Scientist: The target is an HTH cro/C1-type domain-containing protein from Microbulbifer: MTQKRNNSVLDEAVRVLGSSAELARAIVVSPAFVSQMRSGAKAIPPKLCKKIELATQRVVTRARLRPDVFGPLDDQVSIEIQQAN

The starting nanobody, numbered sequentially, is: QVQLVETGGGLVQAGGSLRLSCAASGRSISKFVMAWFRQAPGTEREFVALIFVHGITRYADSVKGRFVISRDNDKNMAYLQMNSLKSEDTAIYYCGATRIGLPGLIEDSKNIEYWGQGTQVTVSS

Colleague: The structures are modelled, so every effect on binding is a prediction rather than a measurement.

Scientist: The starting binder has no reliable pose to read contacts from. With p.Lys31Ser in CDR1 and p.Gly104Lys in CDR3, would the complex be more or less stable?

Colleague: Less stable, by prediction, so neither is kept. The pose stays uncertain, leaving no contacts to explain why.

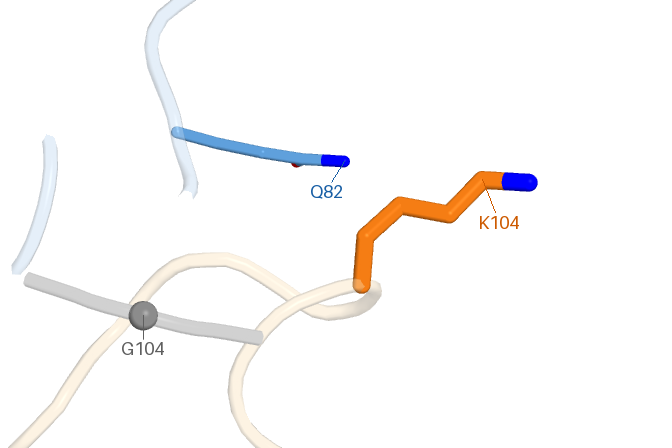
Replacement p.Gly104Lys and target Gln82, with the old binder laid onto the new pose (old residue gray, new orange, target blue). Each close-up shows one of several predicted models, with close polar atoms joined by dashes; the text counts only contacts that most of the models share.

Scientist: Would p.Gly104Asp, at that same unplaced glycine, bind weaker or stronger than the start?

Colleague: Weaker, the prediction says, again without a pose to interpret. The start stands.

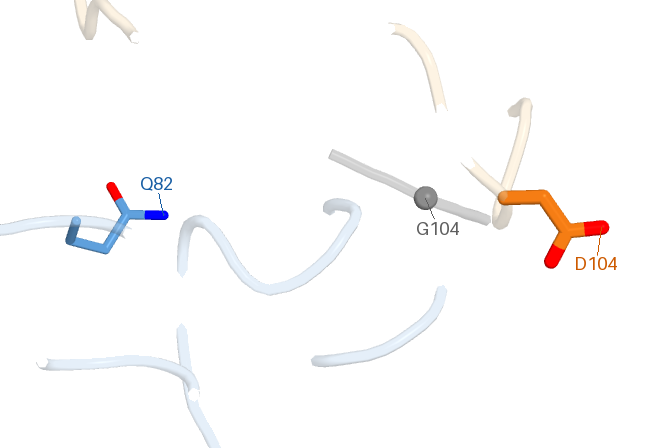
Replacement p.Gly104Asp with target Gln82.

Scientist: Binder Val53, in CDR2, also has unknown contacts. Should I expect p.Val53Pro to leave binding intact or change it?

Colleague: Expect a large change for the better; this becomes the best design so far. The binder now docks convincingly, although Pro53 makes no lasting target contact. Proline restricts the backbone and may shape CDR2 for binding.

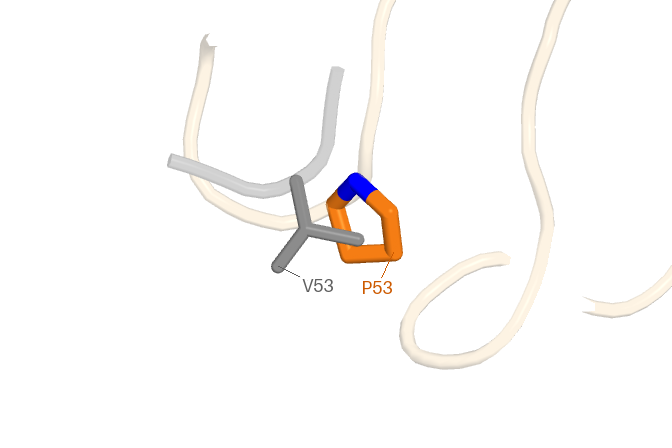
Replacement p.Val53Pro, with no target residue close enough to draw.

Scientist: In CDR3, Ile106 rests against target Gln57 and makes a backbone hydrogen bond to it. Is the binder worse after p.Ile106Leu?

Colleague: Yes, predicted binding is worse, so isoleucine stays. Both contacts persist and binder Leu105 gains target Gln82, so contacts don't explain the loss.

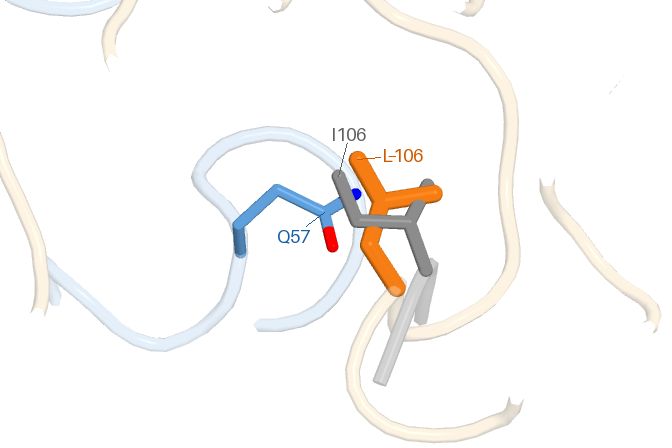
Replacement p.Ile106Leu with target Gln57.

Scientist: Binder Lys31 forms a salt bridge with target Glu22, which CDR3's Ile100 also touches. Gain, loss or no change from p.Lys31Tyr with p.Ile100Leu?

Colleague: A predicted loss, and both are dropped. Tyr31 has no stable partner, and Leu100 meets target Leu17 instead. Losing the charge pair is a plausible cause, but the two effects aren't separated.

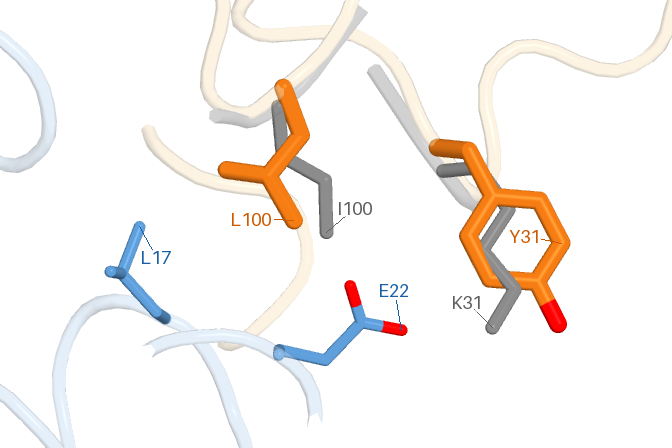
Replacements p.Lys31Tyr and p.Ile100Leu with target Leu17 and Glu22.

Scientist: Binder Gly104 now makes a backbone hydrogen bond to target Gln57. Would p.Gly104Ser make the complex more or less stable?

Colleague: More stable in the model, so serine carries forward. The hydrogen bond is retained; perhaps a less flexible residue steadies the docked loop.

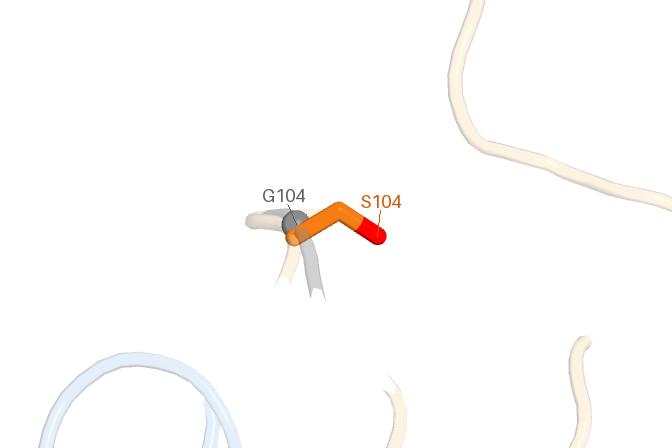
Replacement p.Gly104Ser, with no target residue close enough to draw.

Scientist: Binder Leu105 lies against target Leu54, Gln57 and Arg58. Would the p.Leu105Pro variant bind weaker or stronger than the best design so far?

Colleague: Weaker, as modelled, so leucine stays. Proline keeps only target Leu54, probably because its compact ring lacks leucine's reach.

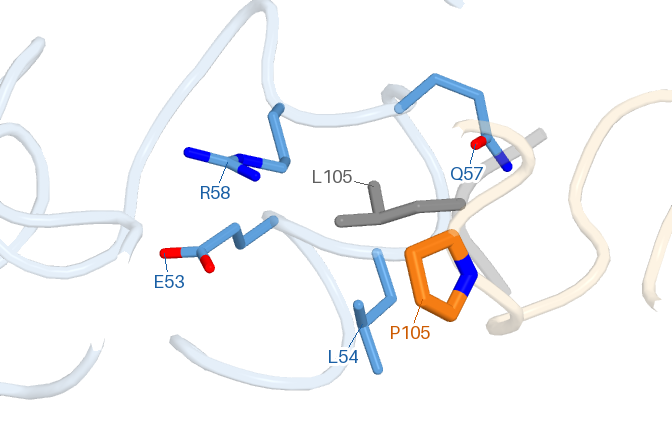
Replacement p.Leu105Pro with target Glu53, Leu54, Gln57 and Arg58.

Scientist: CDR2's Ile56 contacts target Val16 and Val59, while CDR3's Pro103 grazes target Leu54. Should p.Ile56Thr with p.Pro103Val leave binding intact or change it?

Colleague: Change it for the better, by prediction, and both are kept. Binder Thr56 holds the same valines, while Val103 settles against target Lys51 and Leu54. That fuller packing may help, though either replacement could be responsible.

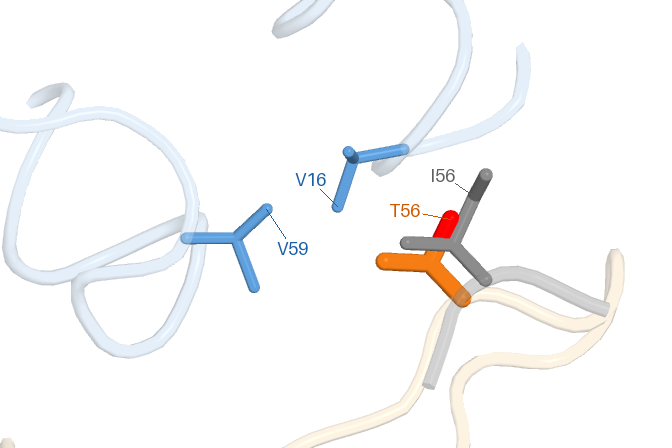
Replacement p.Ile56Thr with target Val16 and Val59.

Scientist: In CDR3, Gly101 brushes target Leu17, Ala26 and Ala55, and Asp108 has no consistent contact. Is the binder worse after p.Gly101Met with p.Asp108Lys?

Colleague: Yes, it is predicted to bind far worse, and neither is kept. No dependable pose remains. Methionine may crowd a tight spot, or the charge reversal may disturb the loop.

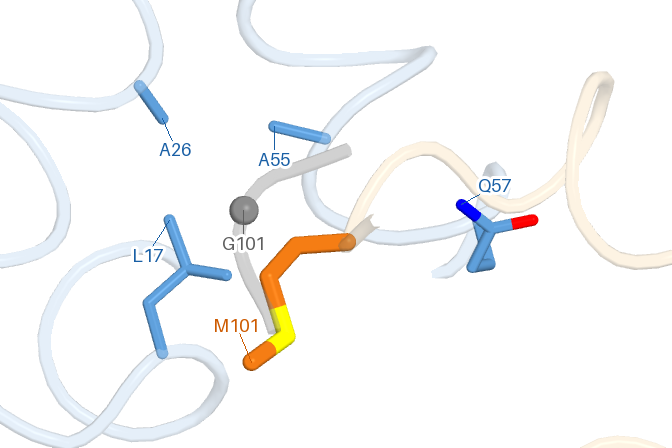
Replacement p.Gly101Met, laid onto the earlier pose, with target Leu17, Ala26, Ala55 and Gln57.

Scientist: Binder Leu102 skims target Leu54, Ala55 and Gln57, and binder Ser104 has its backbone bond to Gln57. Gain, loss or no change from p.Leu102Ile with p.Ser104Lys?

Colleague: A computed gain, and both carry forward. The contacts are unchanged and don't explain it. Lys104 also appears in the unfavorable first variant, so its surroundings or accompanying replacement probably matter.

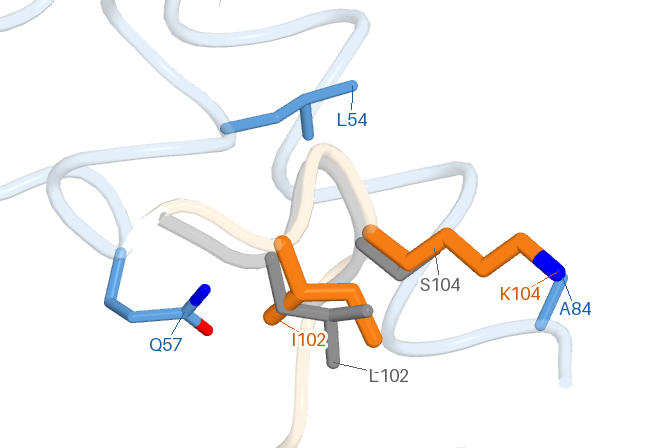
Replacements p.Leu102Ile and p.Ser104Lys with target Leu54, Gln57 and Ala84.

Scientist: In CDR2, Phe52 covers target Val16, Thr56 and Gln57, and His54 meets target Gly18. With p.Phe52Asn and p.His54Gln, would the complex be more or less stable?

Colleague: Less stable, as computed, so both are dropped. Asn52 only grazes target Val16 and Val59, and Gln54 moves to Val16. Binder Ile100 gains target Leu17, but binder Leu50, Thr56 and Arg58 lose their packing against target Gln57, Val16 and Arg58, respectively. The aromatic ring may seat this whole stretch.

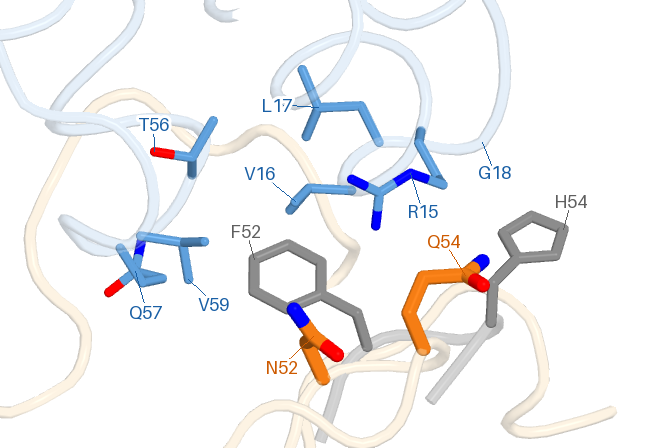
Replacements p.Phe52Asn and p.His54Gln with target residues including Val16, Gly18, Thr56, Gln57 and Val59.

Scientist: Binder Ile100 leans on target Glu22. Should I expect p.Ile100Val to leave binding intact or change it?

Colleague: Expect it roughly intact; isoleucine stays. Valine instead touches target Leu17 and makes a backbone hydrogen bond to target Arg25, apparently an even trade.

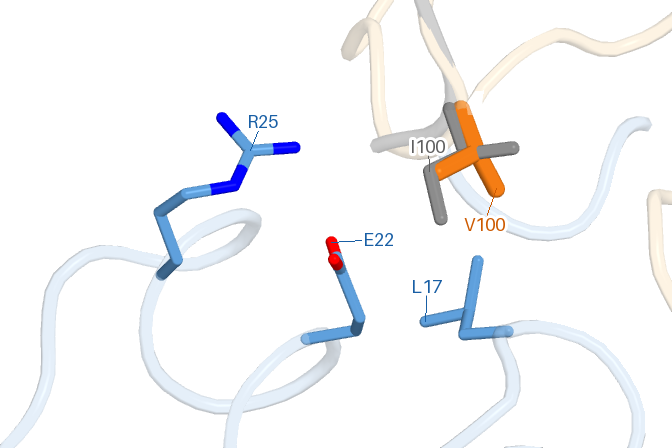
Replacement p.Ile100Val with target Leu17, Glu22 and Arg25.

Scientist: Binder Lys31 pairs with target Glu22, and binder Phe52 covers target Val16, Thr56 and Gln57. Is the binder worse after p.Lys31Leu with p.Phe52Gly?

Colleague: Yes, far worse by prediction, so neither is kept. Neither new residue holds a target contact. Binder Thr56 loses target Val16, and binder Ile100 shifts from target Glu22 to Leu17. Removing both salt bridge and ring probably costs two anchors.

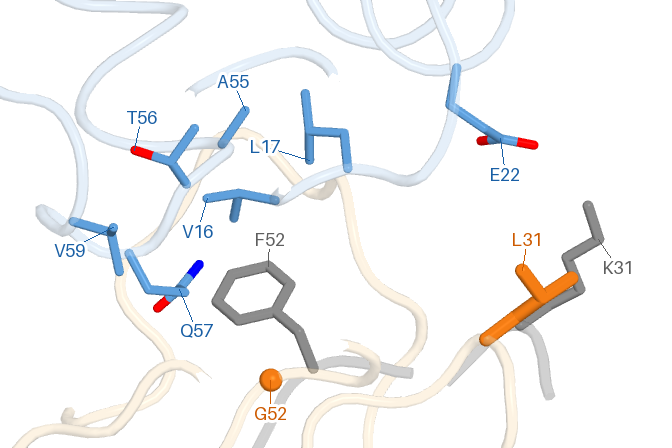
Replacements p.Lys31Leu and p.Phe52Gly with target residues including Val16, Glu22, Thr56 and Gln57.

Scientist: CDR3's Thr98 and Ser109 have no regular target partners. Gain, loss or no change from p.Thr98Ala with p.Ser109Pro?

Colleague: Essentially no predicted change, and neither is adopted. Both positions remain off the interface, which may explain the tolerance. Binder Ile100 again trades target Glu22 for Leu17.

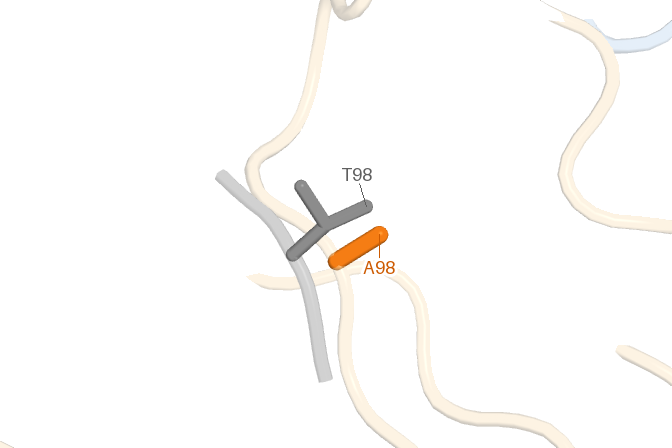
Replacement p.Thr98Ala, with no target residue close enough to draw.

Scientist: Binder Glu107 just reaches target Gln57. Would p.Glu107Ser make the complex more or less stable?

Colleague: About equally stable in the model, so glutamate stays. Serine makes the same glancing contact, suggesting that the charge adds little.

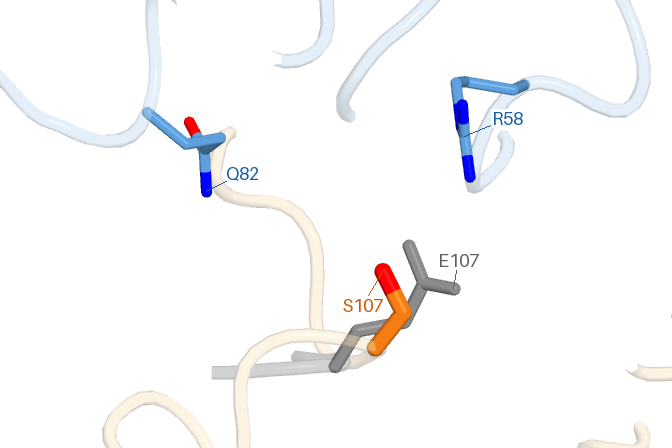
Replacement p.Glu107Ser with target Arg58 and Gln82.

Scientist: Binder Leu105 sits against target Leu54, Gln57 and Arg58. Would the p.Leu105Arg variant bind weaker or stronger?

Colleague: Far weaker, by prediction, and it is dropped. The binder can no longer be placed reliably. Arginine probably spoils nonpolar packing while bringing positive charge beside target Arg58.

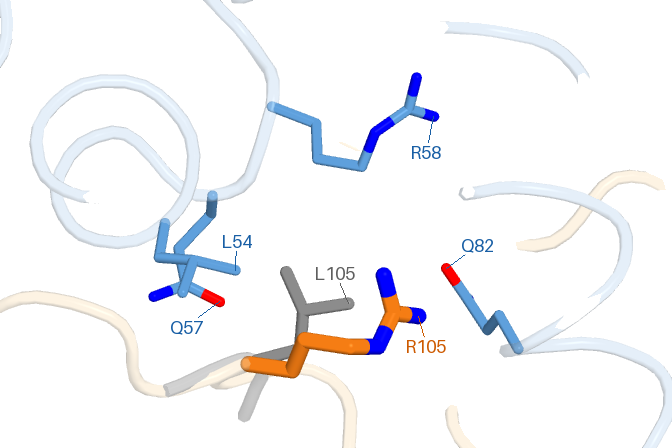
Replacement p.Leu105Arg, laid onto the earlier pose, with target Leu54, Gln57, Arg58 and Gln82.

Scientist: Binder Thr56 contacts target Val16 and Val59, and binder Val103 contacts target Lys51 and Leu54. Should p.Thr56Ile with p.Val103Pro leave binding intact or change it?

Colleague: Change it for the worse, as modelled, so threonine and valine stay. Ile56 keeps both contacts, but Pro103 only brushes target Ala26, Lys51, Leu54 and Ala55. Looser packing there may be the cause, though the positions again change together.

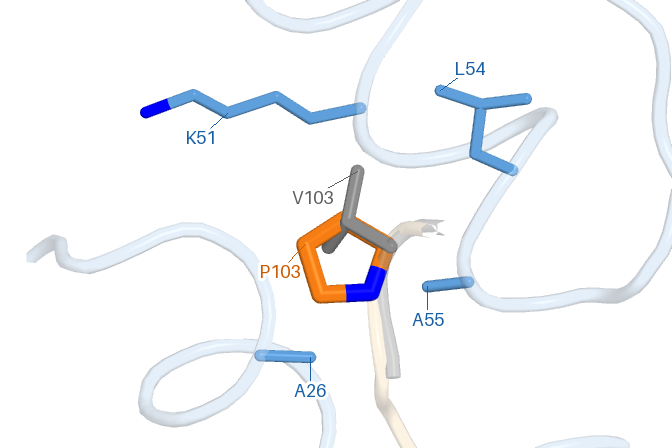
Replacement p.Val103Pro with target Ala26, Lys51, Leu54 and Ala55.

Scientist: Binder Ile106 holds target Gln57 through packing and a backbone hydrogen bond. Is the binder worse after p.Ile106Val?

Colleague: No, predicted binding is about the same, and isoleucine stays. Both contacts survive. Valine, unlike leucine, shares isoleucine's branching next to the backbone, which may preserve the loop's shape.

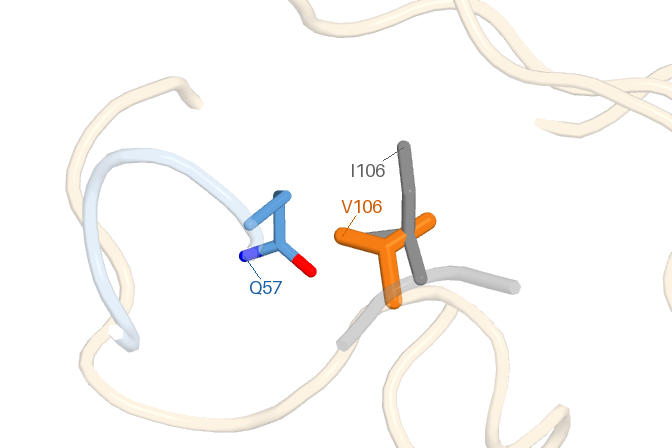
Replacement p.Ile106Val with target Gln57.

Scientist: Binder Val103 meets target Lys51 and Leu54, and binder Leu105 meets target Leu54, Gln57 and Arg58. Gain, loss or no change from p.Val103Pro with p.Leu105Pro?

Colleague: A large predicted loss, so both are dropped. Pro103 merely skims target Ala26, Lys51, Leu54 and Ala55, and Pro105 grazes target Leu54 and Gln57. Binder Ile102 gains a backbone hydrogen bond to Gln57, apparently too little to offset the lost packing.

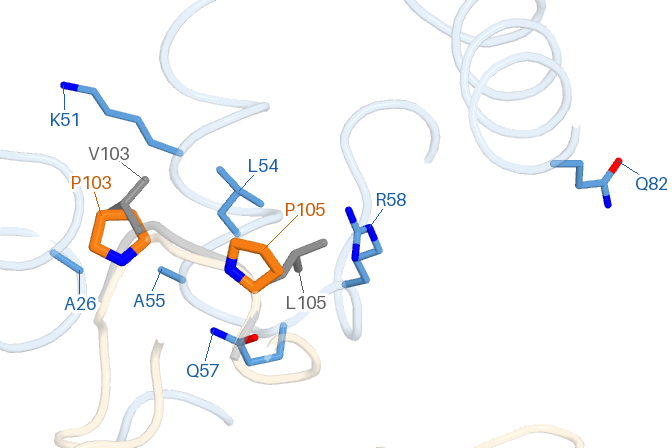
Replacements p.Val103Pro and p.Leu105Pro with target residues including Lys51, Leu54, Gln57 and Arg58.

Scientist: Which design is best overall?

Colleague: The one combining p.Val53Pro, p.Ile56Thr, p.Leu102Ile, p.Pro103Val and p.Gly104Lys. It has a confidently modelled interface and is predicted to bind far better than the start: QVQLVETGGGLVQAGGSLRLSCAASGRSISKFVMAWFRQAPGTEREFVALIFPHGTTRYADSVKGRFVISRDNDKNMAYLQMNSLKSEDTAIYYCGATRIGIVKLIEDSKNIEYWGQGTQVTVSS

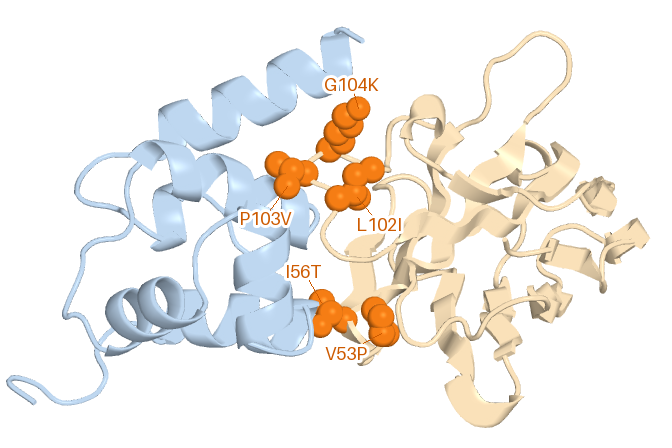
The final complex, with the target pale blue, the binder pale orange and side chains that differ from the start as orange spheres.

Scientist: What does this target want from a binder?

Colleague: The predictions favor a CDR3 with aliphatic Val103 and Leu105 against target Leu54, and backbone hydrogen bonds from positions 104 and 106 to target Gln57. Isoleucine or valine suits 106, and Ile102 with Lys104 is favored as a pair.

In CDR2, they favor Pro53, probably for shape, with aromatic Phe52 and small Thr56 on the patch around target Val16. Binder Leu50 and Arg58 also engage target Gln57, and binder His54 meets target Gly18. In CDR1, positive Lys31 complements target Glu22.

Binder positions 98, 100, 107 and 109 appear to allow some change. The predictions argue against proline or arginine at 105 and leucine at 106. From paired replacements only, they also discourage proline at 103, removing Lys31 or Phe52, and combining bulk at 101 with a positive charge at 108.